Student: How can a small protein grip a site that mixes aromatic rings, charged side chains and backbone groups available for hydrogen bonding?

The target is a DUF192 domain-containing protein: MPHALHRHRLAAALLGLGLTGGAVALADPPPSRQPPPQWLPLEARWCPEPGRCIALEVADEPHEQAKGLQLRPALPPLRGMWFPFPRPTVARFWMHRTPEPLDMLFVAGGRVVAIETAAQPCPHLPCPSYGPAQRVEGVLELAAGQGAAQGIAVGTPVVIEPLQISPPQGAHP

The starting design is a 76-residue minibinder: SMPLSPPYLAMMKRLRELSEETGEDYLSEENLEILYEFYLDNIDEIDAIDDEEPDFEDRIEEQVERFREHLRRLRQ

Co-folded model of the target and the binder:
Amino acid sequence: MPHALHRHRLAAALLGLGLTGGAVALADPPPSRQPPPQWLPLEARWCPEPGRCIALEVADEPHEQAKGLQLRPALPPLRGMWFPFPRPTVARFWMHRTPEPLDMLFVAGGRVVAIETAAQPCPHLPCPSYGPAQRVEGVLELAAGQGAAQGIAVGTPVVIEPLQISPPQGAHP
Amino acid sequence: SMPLSPPYLAMMKRLRELSEETGEDYLSEENLEILYEFYLDNIDEIDAIDDEEPDFEDRIEEQVERFREHLRRLRQ
């Protein structure tokens, strides 16, 4: 990738917005076109070990998947986001506008088939993409290091279940 | 933290080909950011394009032409 990306990124922002020339009347910057971070309900879980469950936000619509964890602080331990696909697909994921490193767990046939450990933030395009060449049914994103902390490896079974009514909502280590 | 959908990837591939044909760099850093915003603004339509259907390539070409028109309007 060309190193000039950073210089062009700044110029593109100025050229693309035009708002810097006329919008700021109160010293505040003009509103950004970046949408705010999304916060989805915890509606699923995965328990790689009995009694130790990961509570999941589920991004299953195109606009939810496109936002993912963009502009969010780090996930706590035992928290994640599940990206299900309506049919198995070759998934490419990136870290564009994602400020905290993530573990990406690619799932096929009810098992983890690939792991990207500690994918790093990428604030500006172009960004690298991650994913195996095989079709996957979905992807789990966890805070970087949580895959290892929870003993997750290639081959680990993945069963995504609805979150039970009795679990505490947003419970937090 | 975002899947790159098959239609989005196909649009990027087609824009790379057009860059080689025309000499215009559709995948410059500035144009990549504009493409990303264009995709987000049209995500329901673009991500509905099924990469297993025979008209996939034609549907991608339509979206690529809409993006090229979008760029021309921004540059006027």

Tutor: It must cover nonpolar surface while supplying partners for the polar groups it takes away from water. All structures and outcomes here are computed rather than measured, reflecting how a structure predictor rates each variant's interface.

Student: The first round makes the binder replacement D44E, in the second helix, where aspartate only grazes target P62. True or false: predicted binding falls below the start.

Tutor: False; it is expected to bind about as well. The longer glutamate hydrogen-bonds to target H63, but binder D41 loses its salt bridge to target R33, perhaps cancelling the benefit. The start remains the current lead.

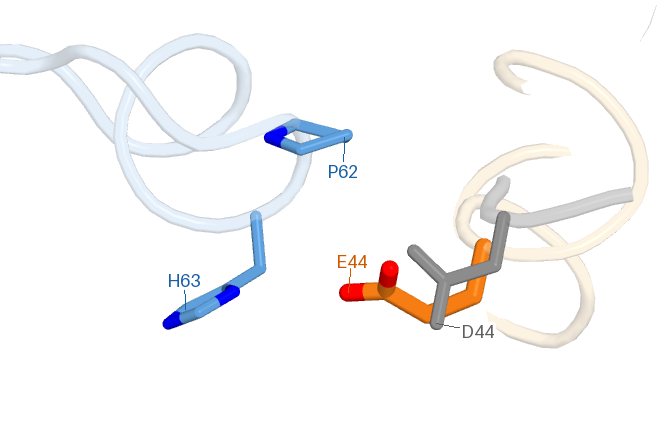
D44E, with the old side chain gray, the new one orange, and target P62 and H63 blue. Here and below, any dashes link polar atoms that lie close in one sampled model; the description keeps to bonds found in a majority of the models.

Student: In L9A+E30R, the first-helix leucine rests against target R92, while the second-helix glutamate has no steady target partner. Gain, loss, or wash?

Tutor: A predicted loss, so neither is kept. Neither new residue holds a target contact. Alanine is probably too short to reach R92, though the charge reversal could also contribute.

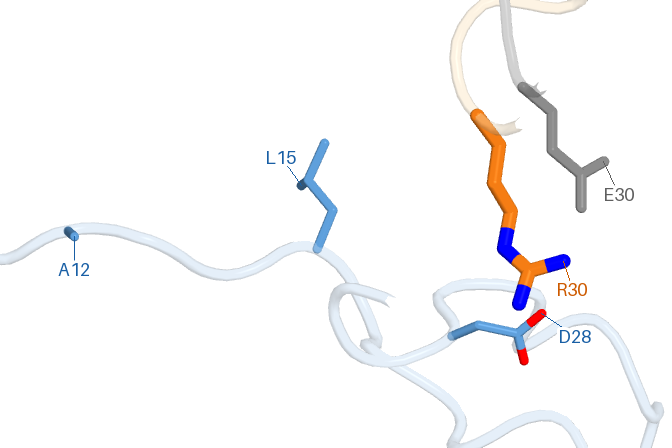
E30R, with target A12, L15 and D28.

Student: Binder M2, in the N-terminal loop, touches target A66 and W94 and pairs backbones with W94. Would swapping to M2S improve our hit?

Tutor: Yes, a predicted improvement, and it becomes the current lead. Serine keeps the backbone pairing and adds hydrogen bonds to W94 and the backbone of A66. A small hydroxyl group seems to satisfy polar groups that methionine merely covers.

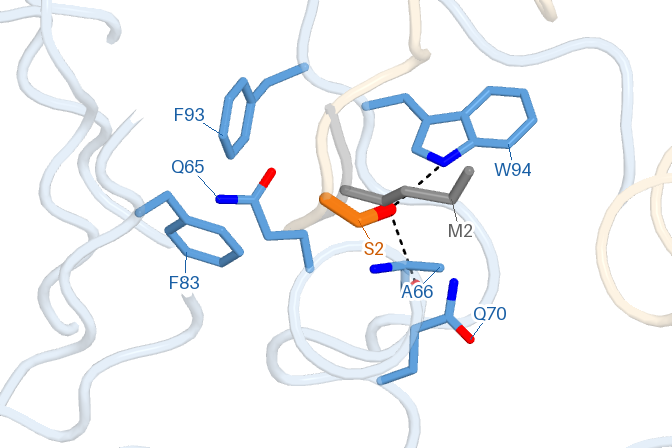
M2S, with target A66, Q70 and W94.

Student: Binder L74, in the third helix, makes no lasting target contact. Is L74I tolerated without loss of affinity?

Tutor: Yes, with predicted affinity essentially unchanged. Isoleucine doesn't engage the target either, which probably explains the tie. The current lead stands.

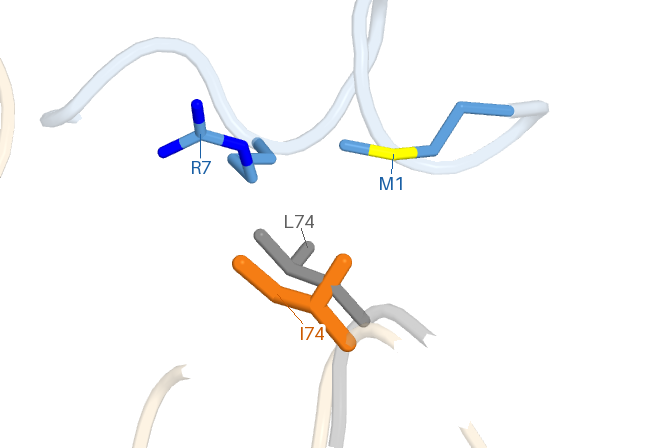
L74I, with target M1 and R7.

Student: I wonder whether S2T makes a weaker binder, given serine's hydrogen bonds to target A66 and W94.

Tutor: Not weaker, just equivalent in the prediction, so serine stays. Threonine keeps the W94 bonds and loses the one to A66, while adding packing against target K67 and Q70. Either small hydroxyl side chain apparently suits this spot.

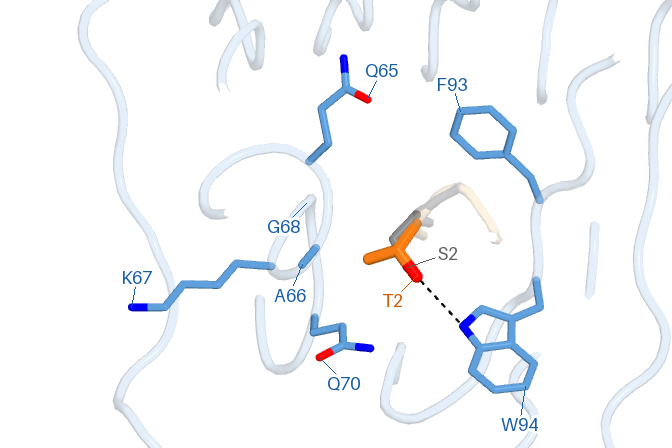
S2T, with target A66, K67, Q70 and W94.

Student: In the second helix, binder L40 brushes target A66 and R97, and binder D47 brushes target P62. Where does L40N+D47S land relative to the current lead?

Tutor: On par, as modelled, and it isn't adopted. The binder shifts its pose, with serine against P62 and asparagine skimming A66. Neither original side chain seems essential.

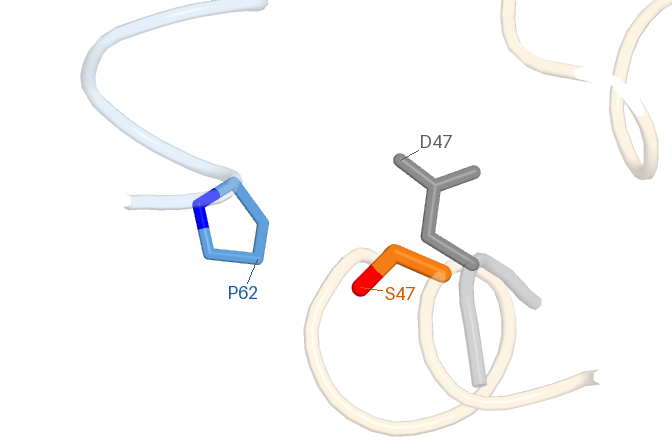
D47S, with target P62.

Student: F38W+D51S changes a second-helix phenylalanine with no steady target contact and a loop aspartate salt-bridged to target R87. True or false: this binds less well.

Tutor: False; predicted binding holds level, and the current lead is unchanged. Neither new residue engages the target, while binder E29 gains a hydrogen bond to target H124. The lost bridge may be dispensable, or compensated.

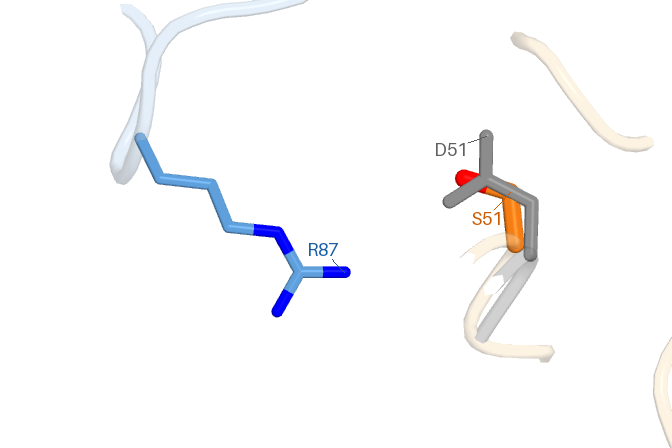
D51S, with target R87.

Student: Binder Y8, in the first helix, lies against target W94, and I43, in the second, against target P62 and H63. Quick check on Y8F+I43K: gain, loss, or wash?

Tutor: A large predicted loss, so both are dropped. Phenylalanine scarcely reaches W94, and lysine sits against target A66 instead. Binder S2 also loses its bond to A66, and binder D51 its bridge to target R87. Removing the hydroxyl or putting charge into a nonpolar contact could each unsettle the interface; the pair doesn't reveal which.

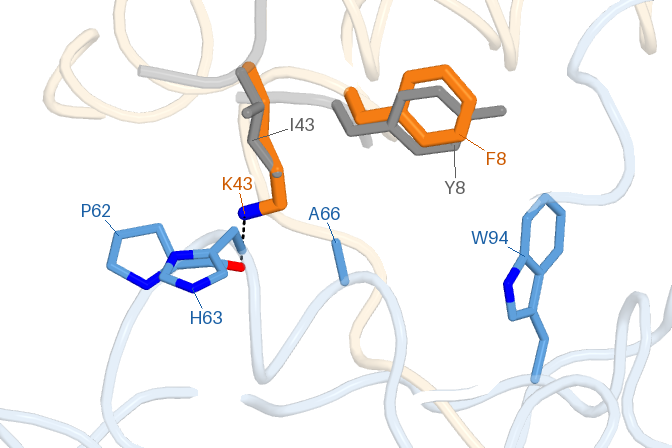
Y8F+I43K, with target P62, H63, A66 and W94.

Student: Binder P3 nestles against target Q65, F83, F85 and F93, while binder loop residue E52 forms salt bridges with target R87 and R135. Would P3Y+E52I improve our hit?

Tutor: Yes, a computed improvement, and both enter the current lead. Tyrosine touches Q65, F85, F93 and now target A91, and its backbone hydrogen-bonds to that of Q65. Unlike proline, it offers a backbone NH and an aromatic ring. Isoleucine still touches R87 but forms no bridges. Binder S2 also gains a bond to target Q70. This round alone can't divide the credit.

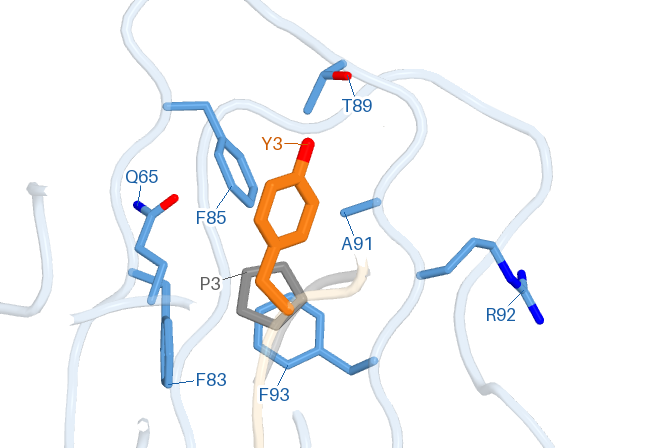
P3Y, with target Q65, F85, A91 and F93.

Student: S2Q+Y3A replaces the serine bonded to target A66, Q70 and W94, and the tyrosine on that aromatic patch. Is it tolerated?

Tutor: No, predicted affinity is lost, and the pair is discarded. Glutamine gains hydrogen bonds to target T98 and the H96 backbone but loses those to A66 and Q70. Alanine keeps the backbone bond to target Q65, yet packs only against F93. Uncovering the patch may be costly, though glutamine could share the blame.

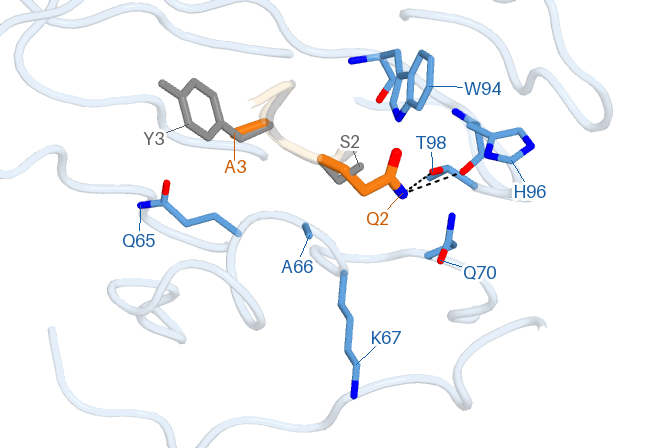
S2Q+Y3A, with target Q65, A66, W94, H96 and T98.

Student: Binder I52 leans on target R87. Does reverting it with I52E make a weaker binder?

Tutor: Not weaker, just equivalent by prediction, so isoleucine stays. The bridges to target R87 and R135 return without evident benefit, perhaps because water competes for those charges. That points to P3Y as the source of the earlier gain.

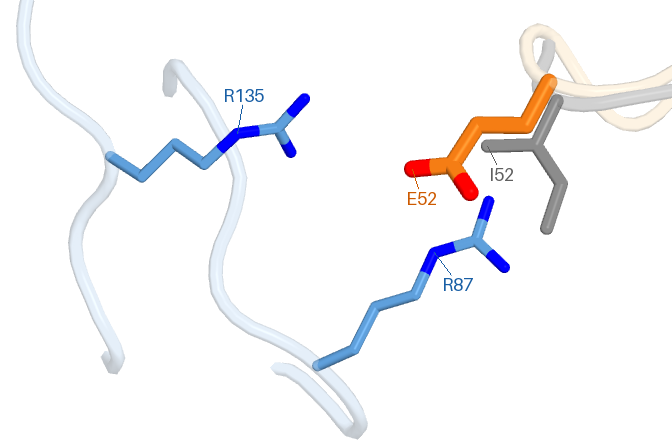
I52E, with target R87 and R135.

Student: Binder Y3 covers target Q65, F85, A91 and F93. Where does Y3M land?

Tutor: Below the current lead in predicted binding, so tyrosine stays. Methionine retains the backbone bond and most of the packing but misses A91, and second-helix contacts rearrange. The backbone NH alone seems insufficient; the broad ring probably fits better than a flexible chain.

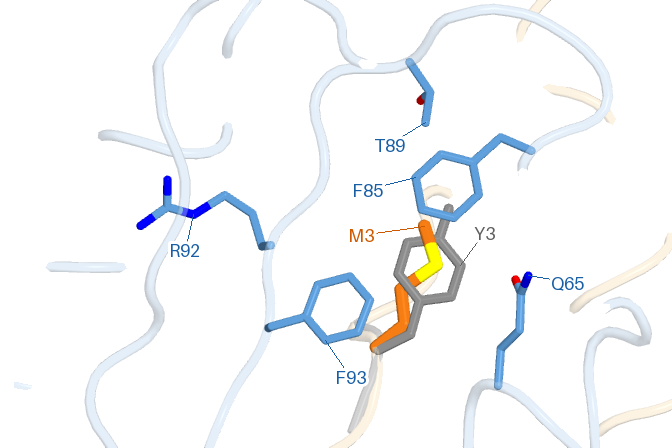
Y3M, with the old binder laid onto the new pose beside target Q65, F85 and F93.

Student: Binder L32, in the second helix, meets target L125 and P126; L71, in the third, has no stable target partner. True or false: L32F+L71I binds less well.

Tutor: True, according to the prediction, and both leucines stay. Phenylalanine touches the same residues, isoleucine stays uninvolved, and binder E29 stops packing against target H124. The contacts don't clearly explain the loss.

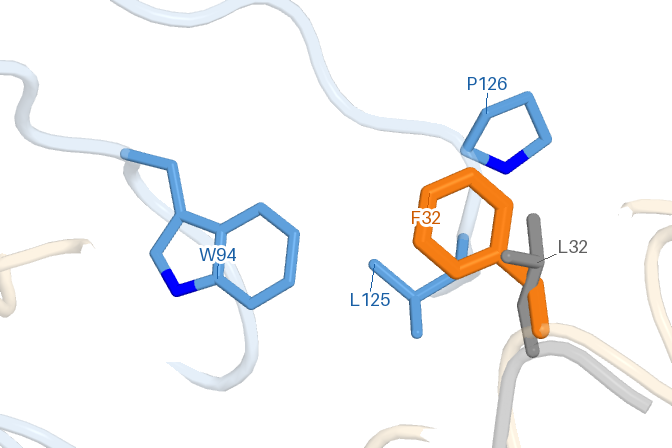
L32F, with target W94, L125 and P126.

Student: Binder S1 touches target M95 and bonds through its backbone to target L69 and E141, while binder I52 rests on target R87. S1A+I52E: gain, loss, or wash?

Tutor: A predicted wash, leaving the current lead in place. Alanine keeps those backbone bonds and touches target F93, while glutamate bridges to R87. The first residue's hydroxyl therefore looks optional.

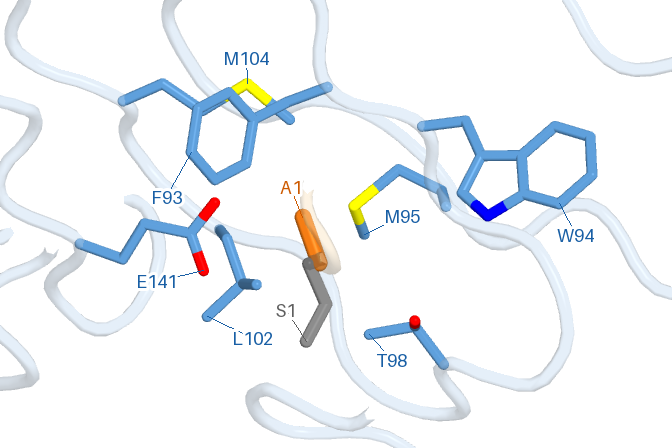
S1A, with target F93, M95 and E141.

Student: Starting from those same serine and isoleucine contacts, would S1Y+I52Y improve our hit?

Tutor: No, a predicted setback, and it isn't kept. Binder Y1 touches much more of the target, including F93, W94, L102 and M104, and binder Y52 hydrogen-bonds to target R135 and the P88 backbone. But binder E29 and E33 lose their bonds to target H124 and H96. Accommodating either ring may disturb the second helix.

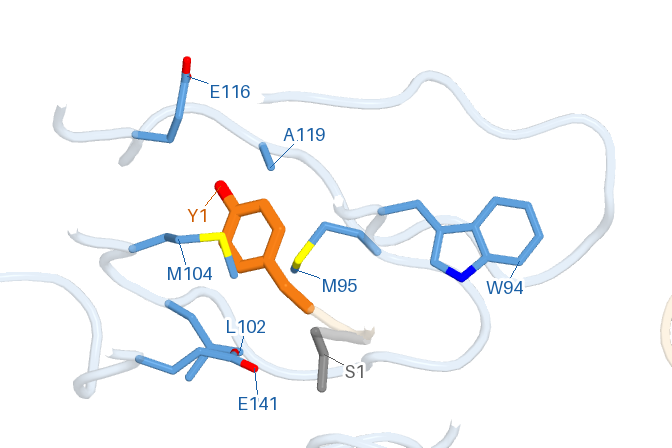
S1Y, with target W94, M95, L102, M104 and E141.

Student: Binder D44 now has no steady target contact, and I52 still meets target R87. Is D44E+I52E tolerated?

Tutor: Yes, with expected affinity about the same, so neither is adopted. Binder E44 only skims target P62 and H63, and E52 bridges to target R87 and R135. Again, those charge pairs seem to add little.

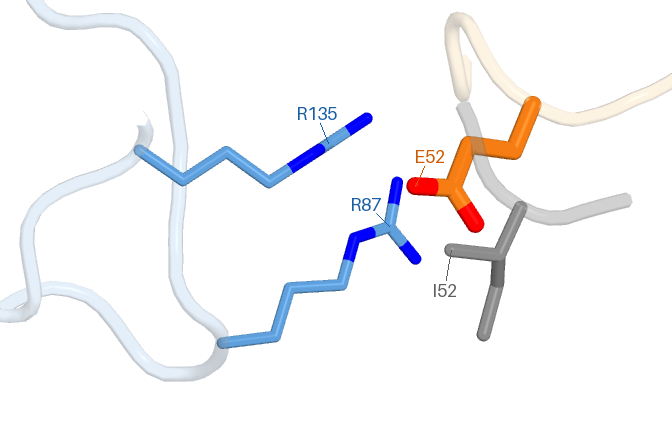
I52E, with target R87 and R135.

Student: Binder L4 pairs backbones with target R92 and lies against R92 and W94, whereas binder L71 holds no target contact. Does L4W+L71Y make a weaker binder?

Tutor: Yes, a far weaker one is predicted. Tryptophan keeps leucine's contacts and reaches target S129, while tyrosine finds no steady partner. Binder S1 loses its backbone bond to target L69, and binder E29 lets go of target H124. The bulky indole may displace the N-terminal loop, though Y71 could instead disturb the binder's fold.

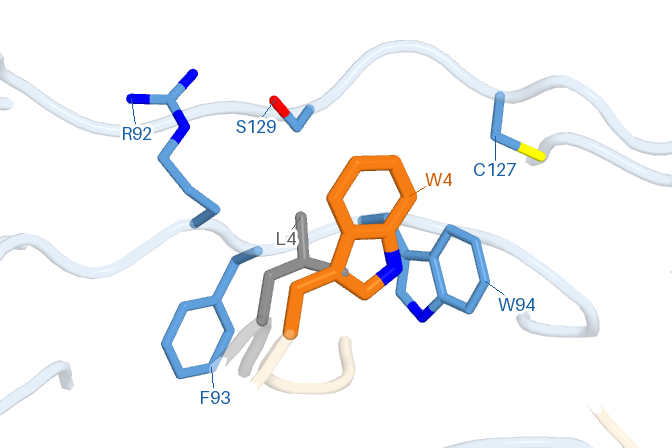
L4W, with target R92, W94 and S129.

Student: Which design comes out best overall?

Tutor: The one carrying M2S+P3Y+E52I, with a confidently modelled interface and far better predicted binding than the start: SSYLSPPYLAMMKRLRELSEETGEDYLSEENLEILYEFYLDNIDEIDAIDDIEPDFEDRIEEQVERFREHLRRLRQ

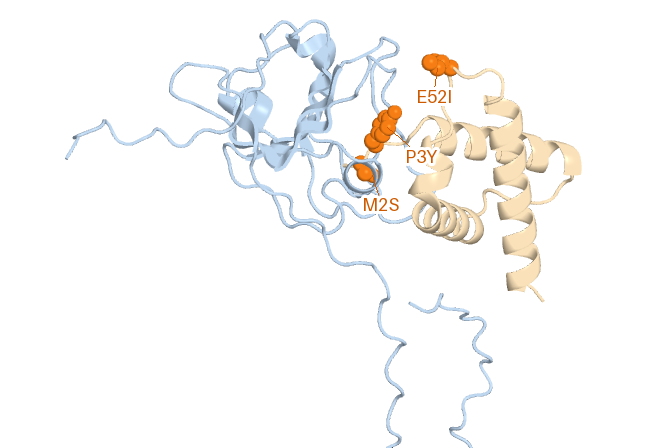
The whole final complex, target pale blue and binder pale orange, with side chains that differ from the start as orange spheres.

Student: What does this target want from a binder?

Tutor: The predictions favor an N-terminal loop whose backbone hydrogen-bonds to target Q65, L69, R92, W94 and E141. Along that loop they favor serine or alanine at position 1, a small hydroxyl side chain at 2, tyrosine at 3 against target F85, A91 and F93, and probably leucine at 4.

The best model also sets binder Y8 and Y36 against target W94, with aliphatic side chains at 9, 32 and 43 meeting target R92, L125 and P62, respectively. Binder E33 and E37 pair with target R97, though they and Y36 are never varied. Binder position 52 accepts isoleucine or glutamate alike.

The predictions argue against methionine at 2 or 3 and proline at 3. Less certainly, because the evidence comes from paired replacements, they disfavor large rings at 1, 4 and 32, trimming 3, 8 or 9, and lysine at 43. Extra contacts alone don't ensure better predicted binding.